# Tuning a nanobody against a Bacteroides DUF4406 protein

The target is a DUF4406 domain-containing protein from Bacteroides, and the binder is a nanobody.

Target sequence: MNKSVYISLPITGIPHQYVKRKSDLIKKALKQKGYIPISPLEISPEPDKPISYYMGRDIMALLECQAVFFCRGWEKSNGCLLEYHAAQIYGLELIFEEGTEKSLEKVQNAFCSHCGSASVCNRHTQLRGGCQSLLLFTFKVEEALWNK

Starting nanobody: QVQLVESGGGSVQAGGSLRLSCAASGRTFSIYLMAWFRQAPGKERENVAVINLDDGSTYYAESVKGRFTISRDNAKNTVYLQMNSLKPEDTAVYYCAAHTERYSRYVTEETYDYWGQGTQVTVSS

Modelled complex:
Amino acid sequence: MNKSVYISLPITGIPHQYVKRKSDLIKKALKQKGYIPISPLEISPEPDKPISYYMGRDIMALLECQAVFFCRGWEKSNGCLLEYHAAQIYGLELIFEEGTEKSLEKVQNAFCSHCGSASVCNRHTQLRGGCQSLLLFTFKVEEALWNK
Amino acid sequence: QVQLVESGGGSVQAGGSLRLSCAASGRTFSIYLMAWFRQAPGKERENVAVINLDDGSTYYAESVKGRFTISRDNAKNTVYLQMNSLKPEDTAVYYCAAHTERYSRYVTEETYDYWGQGTQVTVSS
């Protein structure tokens, strides 16, 4: 059984000939490694649809895959960032294009700095259970409001 | 409205260099992408280079990578195309174009809203 891999690449606002060329190269490389590549360009090829149409179909296709391949520039793309977090939360294998490892660190640091507990956020199952600081905050607010 | 005026075209020998300029006027703050296209006689117009004016990202056709450089001067609302190591096949009318929609899923030639009138580049062997 060959593993299915969703291609997470920046699309919105980028000249399409460049996006298509990048997608085709990545599909070829993934096939050579024995993967089944899934490209968002083939999921929704129609122009002039709303973002909910594209992102909804893209996320549906991504969650049916076993892994996600993140292309250079993913950390600056709203669509790729949403795809990253979906893949991380639902436990898909994360594959990154060579040379993007420093960008992953920046995204992870920005993600953890939001809760103010980045130095202690090191749980192995964090991807499925969410951030503990958010859970603690929720209980604190509920306790104050509901015990009245 | 946006108006685009190209300049800097001309004739050069193969291996030479030219620098094209595209001056934008009007509602220039609305421009998201600036691009150079070219059309050789008997051929379809093709995108050569694009610059994103929000973040400075650049994109190039494979036929010009390493030889052409797109750049900008925001103080003058001008985009440049530096063309080095010119070849006879680079002979074409070069057009400047502007794209204003920031959330287009598919950016193609048809999505560029504003176009200049073009400038001729001729490269002799």

Numbering runs sequentially along each chain, without an antibody scheme. All structures and binding effects here are computed, and none has been tested experimentally.

The target's site spans two loops, Ile11 to Pro15 and Ser44 to Pro50, and helical residues including His16, Tyr18, Tyr54 and Asp58. The nanobody initially meets it mainly through Tyr59 in CDR2 and Arg105, Tyr106 and Val107 in CDR3. Each mutant is compared with its parent, the best nanobody so far.

## 1. Positions 59, 103 and 108

Would one anticipate weaker predicted binding with p.Tyr59Arg, p.Tyr103Pro and p.Thr108Arg? Yes, far weaker binding is predicted, with no reliable pose. The parent's Tyr59 rests against target Ile14, Pro15 and Tyr18, while the other two positions only graze the target. Arginine may suit that largely nonpolar patch poorly.

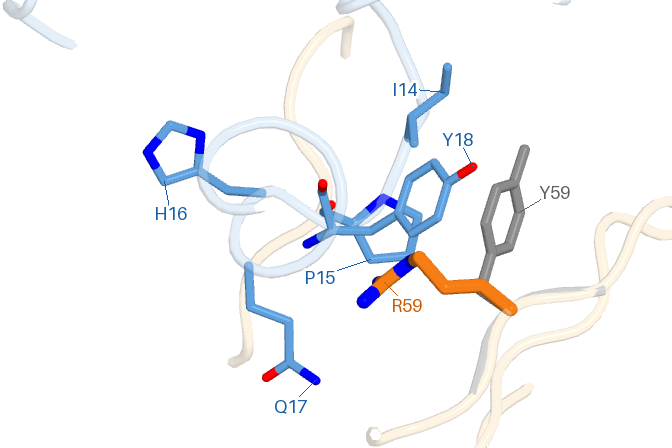
p.Tyr59Arg overlaid on the parent's pose near target Ile14, Pro15 and Tyr18, with the old side chain gray, the new orange and the target blue. In every panel, a dashed line is a polar contact in that particular model; the text follows the consensus of the predictions, so the two can differ.

## 2. Positions 33, 59 and 112

Should we expect p.Leu33Phe, p.Tyr59Trp and p.Tyr112Thr to boost binding? No, expect a steep decline and no dependable pose. The parent's Leu33 and Tyr112 merely brush target Gly13 and Pro15, respectively. Tryptophan keeps position 59 aromatic but may be too bulky.

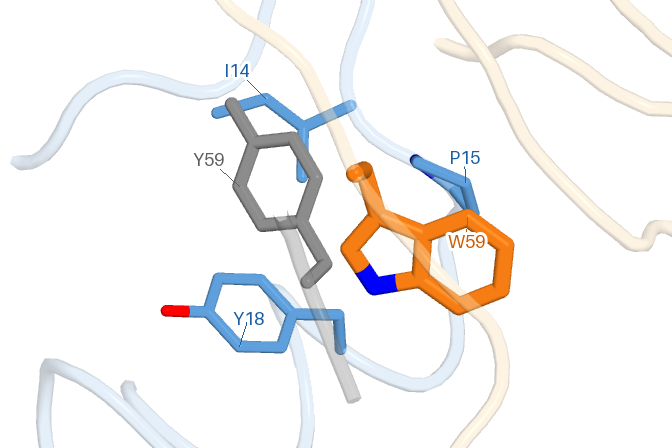
p.Tyr59Trp beside target Ile14, Pro15 and Tyr18.

## 3. Positions 105 and 107

Would a mutant with p.Arg105Tyr and p.Val107Leu be expected to bind less well? Yes, far less well in the model, which finds no convincing pose. The parent's Arg105 forms a salt bridge with target Asp58, which tyrosine cannot do. Its Val107 lies along target Gly13 to Pro15, where a longer leucine might disturb the backbone hydrogen bond to target His16.

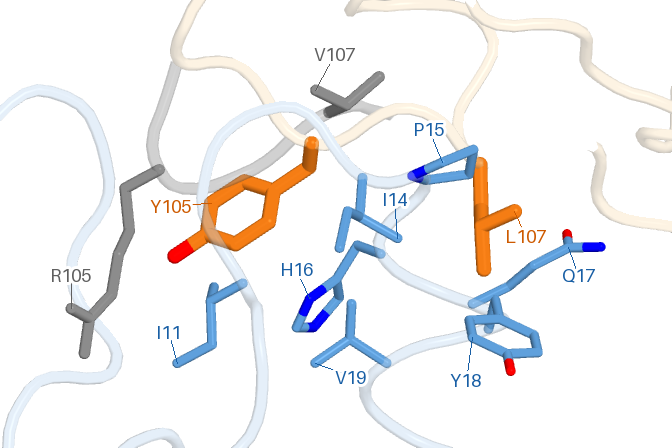
p.Arg105Tyr and p.Val107Leu overlaid on the parent's pose near target Ile11 and Ile14 to Val19.

## 4. Positions 32 and 101

Suppose someone predicts that p.Tyr32Leu and p.Glu101Lys make a better binder; do we agree? We do, as a prediction. In CDR1, position 32 loosens its contact with target Gly13 while neighboring Leu33 settles against it. CDR3 position 101 has no lasting contact either way. Nanobody Tyr106 gains target Ile11, but hydrogen bonds to target Gly13 and Pro40 disappear, so the contacts leave the gain unexplained. This mutant becomes the parent.

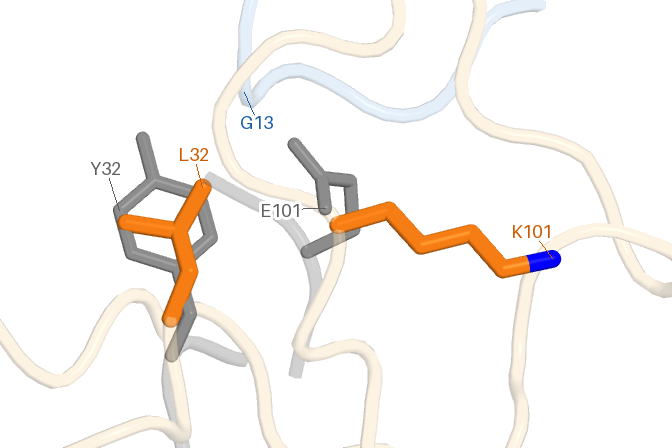
p.Tyr32Leu and p.Glu101Lys with target Gly13.

## 5. Positions 33 and 59

Would one anticipate weaker computed binding from p.Leu33Ile with p.Tyr59Trp? Yes, much weaker binding is predicted, without a trustworthy pose. Both mutations alter residues that lie against the target's Gly13 to Pro15 stretch. Tryptophan is again suspect, though never tested alone.

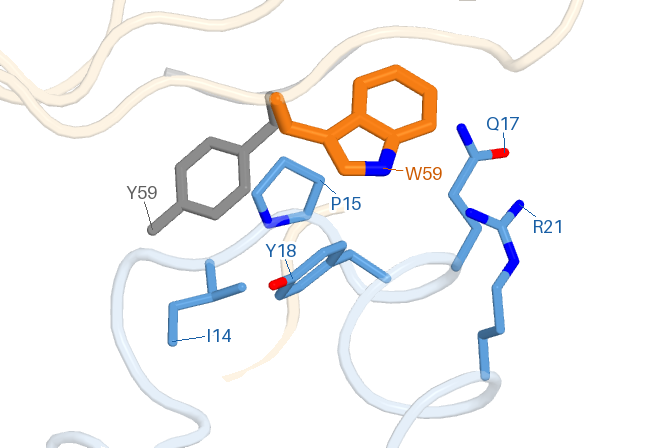
p.Tyr59Trp overlaid on the parent's pose near target Ile14, Pro15 and Tyr18.

## 6. Positions 59 and 105

Should we expect a boost from p.Tyr59Met and p.Arg105Asp? No, a large drop is predicted, and no pose is reliable. Methionine removes the ring at 59, while aspartate would bring a negative charge toward target Asp58, probably replacing attraction with repulsion.

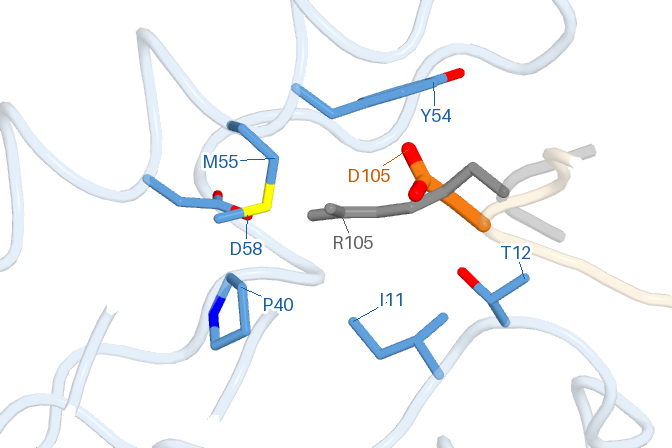
p.Arg105Asp overlaid on the parent's pose near target Ile11, Tyr54 and Asp58.

## 7. Positions 59, 102 and 105

Would p.Tyr59Gly, p.Arg102Gln and p.Arg105Pro be expected to weaken binding? Yes, greatly, by the prediction. Gly59 retains only a backbone hydrogen bond to target Tyr18, and position 102 loses its faint touch on target Thr12. Pro105 meets target Thr12, Ile51 and Tyr54 and hydrogen-bonds through the backbone with Gly13, apparently too little to replace the salt bridge and the ring at 59.

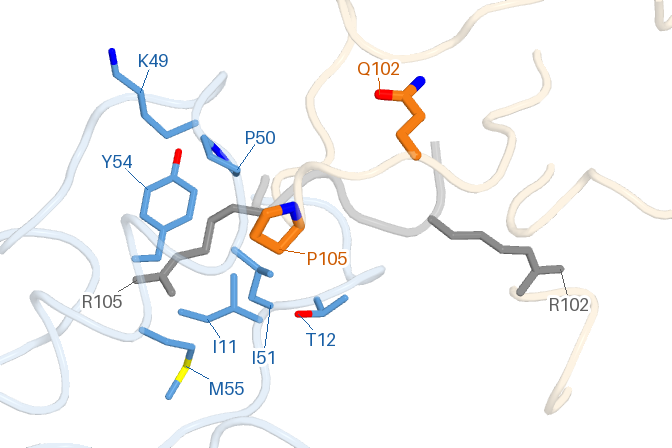
p.Arg105Pro and p.Arg102Gln near target Thr12, Ile51 and Tyr54.

## 8. Positions 103 and 106

Do we agree that p.Tyr103Gly and p.Tyr106His make a better predicted binder? No, it is predicted to be worse. Gly103 gives up target Ile51. His106 keeps target His16 and reaches Glu46 and Pro47, but loses Ile11, Leu41, Pro45, Tyr54 and the hydrogen bond to Ser44's backbone. The smaller, more polar ring probably fills this space less well.

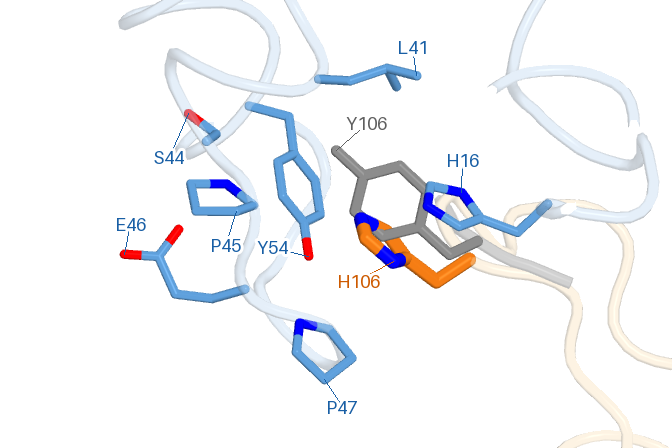
p.Tyr106His among target His16, Leu41, Ser44 to Pro47 and Tyr54.

## 9. Positions 32 and 104

Would one anticipate weaker predicted binding with p.Leu32Asn and p.Ser104Pro? Yes, weaker binding is expected. Position 104 still just brushes target Thr12, but nanobody Asn32 and Leu33 both leave target Gly13, and Tyr106 leaves target Tyr54. Either mutation might unsettle its loop.

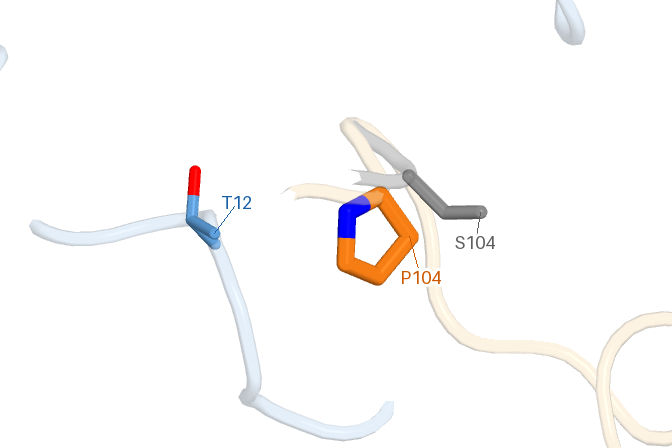
p.Ser104Pro beside target Thr12.

## 10. Positions 50 and 105

Should we expect p.Val50Leu and p.Arg105Ser to help? No, much weaker binding is predicted. CDR2 position 50 still meets target Pro15, but short Ser105 loses target Ile11, Tyr54 and Asp58. The pose shifts, and a new salt bridge from nanobody Arg102 to target Asp48 apparently cannot compensate.

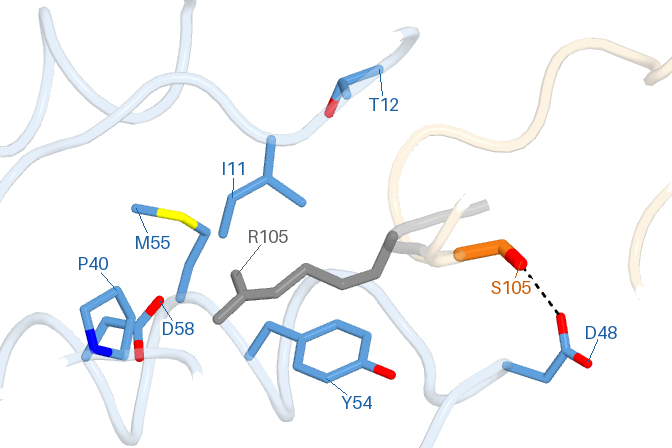
p.Arg105Ser with target Ile11, Asp48, Tyr54 and Asp58.

## 11. Positions 32 and 57

Would a mutant with p.Leu32Asn and p.Ser57Phe be expected to bind less well? Yes, according to the model. CDR2 position 57 has no steady contact before or after, and Asn32 again loses target Gly13. That shared mutation is a plausible cause, though the contacts explain little.

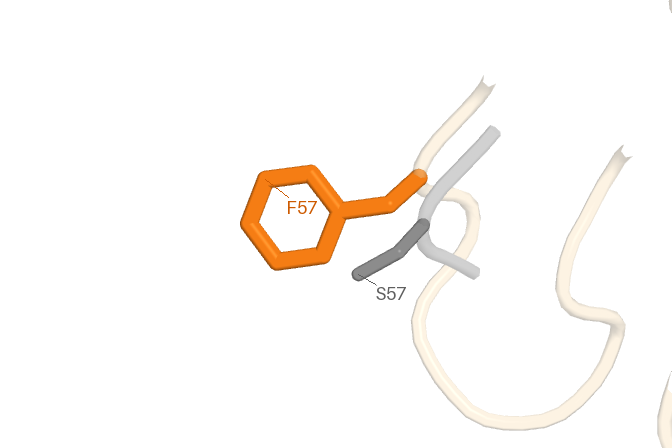
p.Ser57Phe, with no target residue close enough to draw.

## 12. Positions 32, 58 and 106

Do we accept that p.Leu32His, p.Thr58Leu and p.Tyr106His improve computed binding? No, the prediction is far worse. His32 and CDR2's Leu58 make no lasting contact. His106 gains a hydrogen bond to target Pro45's backbone but again abandons Ile11, Leu41 and Tyr54, suggesting that nonpolar contact matters here.

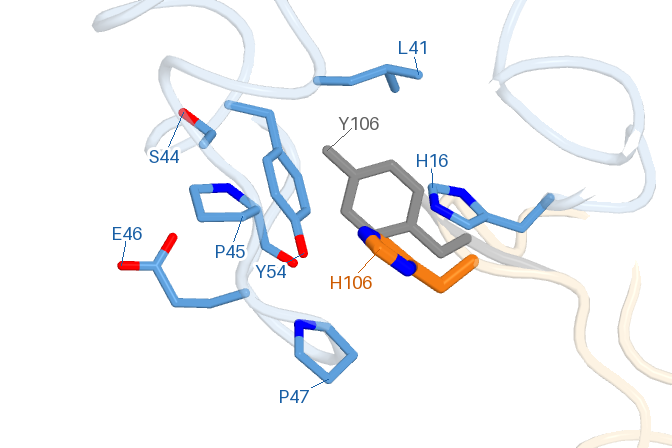
p.Tyr106His near target His16, Leu41, Pro45 and Tyr54.

## 13. Positions 103 and 104

Would one anticipate weaker computed binding with p.Tyr103Ser and p.Ser104Lys? No, stronger binding is predicted. Ser103 gives up target Ile51, but Lys104 reaches target Asp48 in a salt bridge, where serine only grazed Thr12. Nanobody Asn52 also gains a hydrogen bond to target Gly13's backbone. These additions may outweigh the loss, and this mutant becomes the parent.

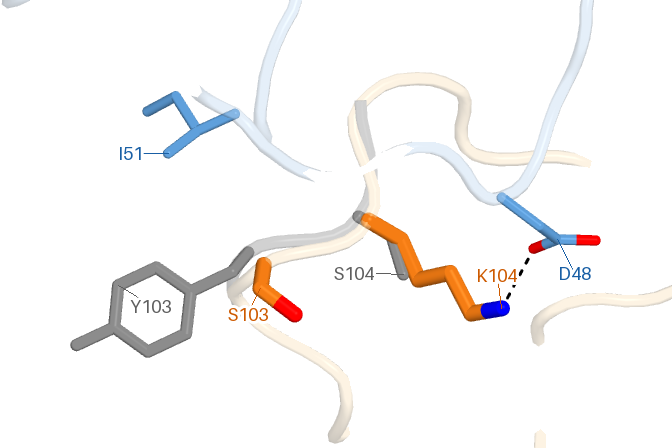
p.Ser104Lys and p.Tyr103Ser with target Asp48 and Ile51.

## 14. Positions 59 and 104

Should we expect a boost from p.Tyr59Phe and p.Lys104Glu? No, expect about the same binding, so the parent stays. Phe59 preserves contact with target Ile14, Pro15 and Tyr18, suggesting the hydroxyl is dispensable. Glu104 puts a like charge beside target Asp48, so either the salt bridge matters little or phenylalanine offsets its loss.

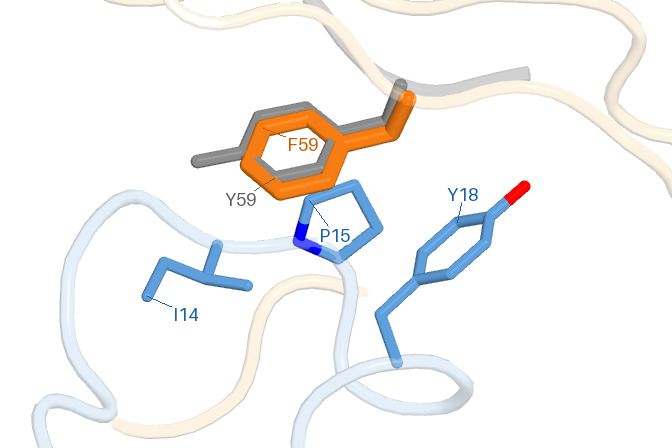
p.Tyr59Phe against target Ile14, Pro15 and Tyr18.

## 15. Positions 50, 52 and 106

Would p.Val50Asn, p.Asn52Asp and p.Tyr106Arg be predicted to weaken binding? Yes, sharply, in the model. Asn50 puts a polar group against target Pro15, and Asp52 loses the hydrogen bond to target Gly13. Arg106 hydrogen-bonds to the backbone of target Ser44 and Pro45 but loses Ile11 and Leu41, probably a poor trade.

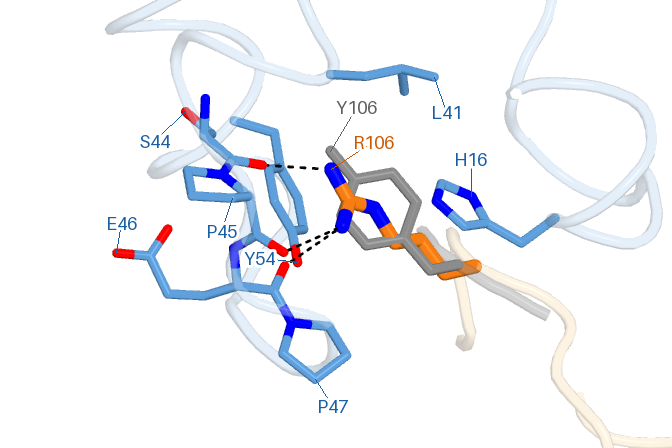
p.Tyr106Arg among target His16, Leu41, Ser44, Pro45 and Tyr54.

## 16. Positions 59, 105 and 106

Do we agree that p.Tyr59Gln, p.Arg105Tyr and p.Tyr106Phe make a better predicted binder? No, it is computed to be worse. Gln59 keeps target Tyr18 but loses Ile14 and Pro15. Tyr105 adds target Met55, yet offers Asp58 only a hydrogen bond. Phe106 loses target Pro45 and, lacking a hydroxyl, the bond to Ser44. Any of these could contribute.

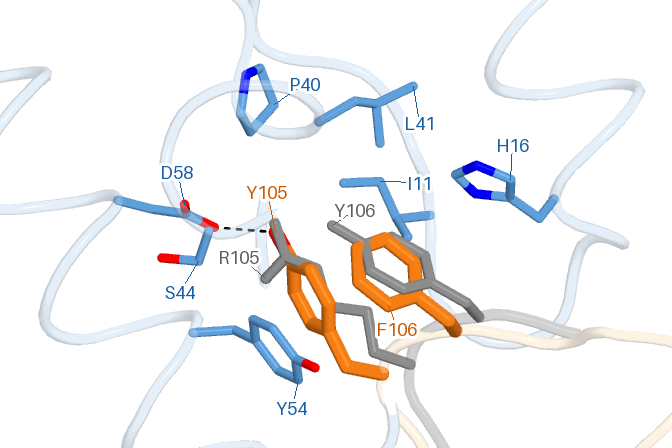
p.Tyr106Phe and p.Arg105Tyr near target Ile11, Ser44, Tyr54 and Asp58.

## 17. Positions 53, 102 and 103

Would one anticipate weaker predicted binding with p.Leu53Ser, p.Arg102Lys and p.Ser103Tyr? No, better binding is predicted, and all three are kept. CDR2's Ser53 and CDR3's Lys102 make no steady contact. The restored Tyr103 lies against target Thr12, Ile51 and Tyr54, and nanobody Val107 regains target Gly13. The ring plausibly helps, though it is not tested alone.

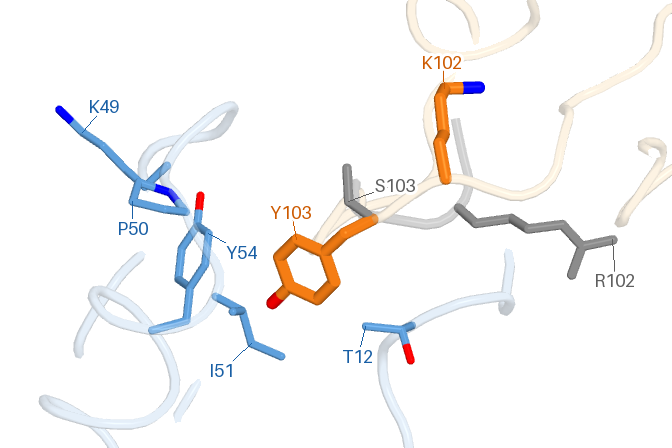
p.Ser103Tyr and p.Arg102Lys near target Thr12, Ile51 and Tyr54.

## What does this target want?

The best design carries p.Tyr32Leu, p.Leu53Ser, p.Glu101Lys, p.Arg102Lys and p.Ser104Lys. It is predicted to bind far better than the start, with a confidently modeled interface.

Final nanobody: QVQLVESGGGSVQAGGSLRLSCAASGRTFSILLMAWFRQAPGKERENVAVINSDDGSTYYAESVKGRFTISRDNAKNTVYLQMNSLKPEDTAVYYCAAHTKKYKRYVTEETYDYWGQGTQVTVSS

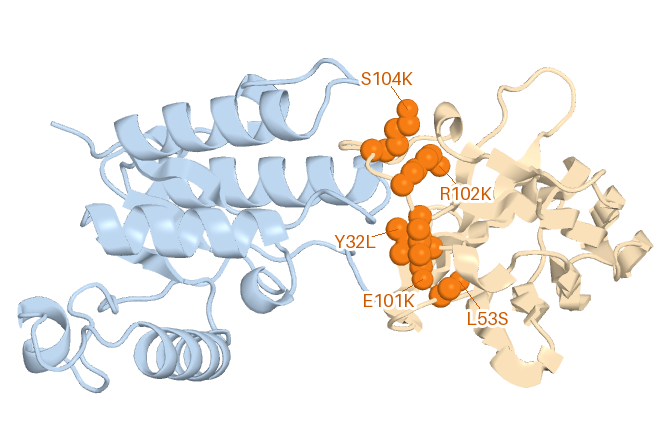
The final complex, with the target pale blue, the nanobody pale orange and side chains that differ from the start as orange spheres.

Since mutations always came in groups, individual preferences are inferences. The predictions favor tyrosine or phenylalanine at nanobody position 59, against target Ile14, Pro15 and Tyr18, supported by nonpolar Leu33, Val50 and Val107 along the same target loop. In CDR3 they favor Arg105, whose long chain meets target Ile11 and Tyr54 while its charge pairs with Asp58, and Tyr106, which combines nonpolar contact with a hydrogen bond to target Ser44's backbone. Tyr103 suits the patch around target Ile51, while Lys104's pairing with target Asp48 seems optional.

The predictions discourage replacing Arg105 or Tyr106, enlarging or removing the ring at 59, and placing asparagine or histidine at 32.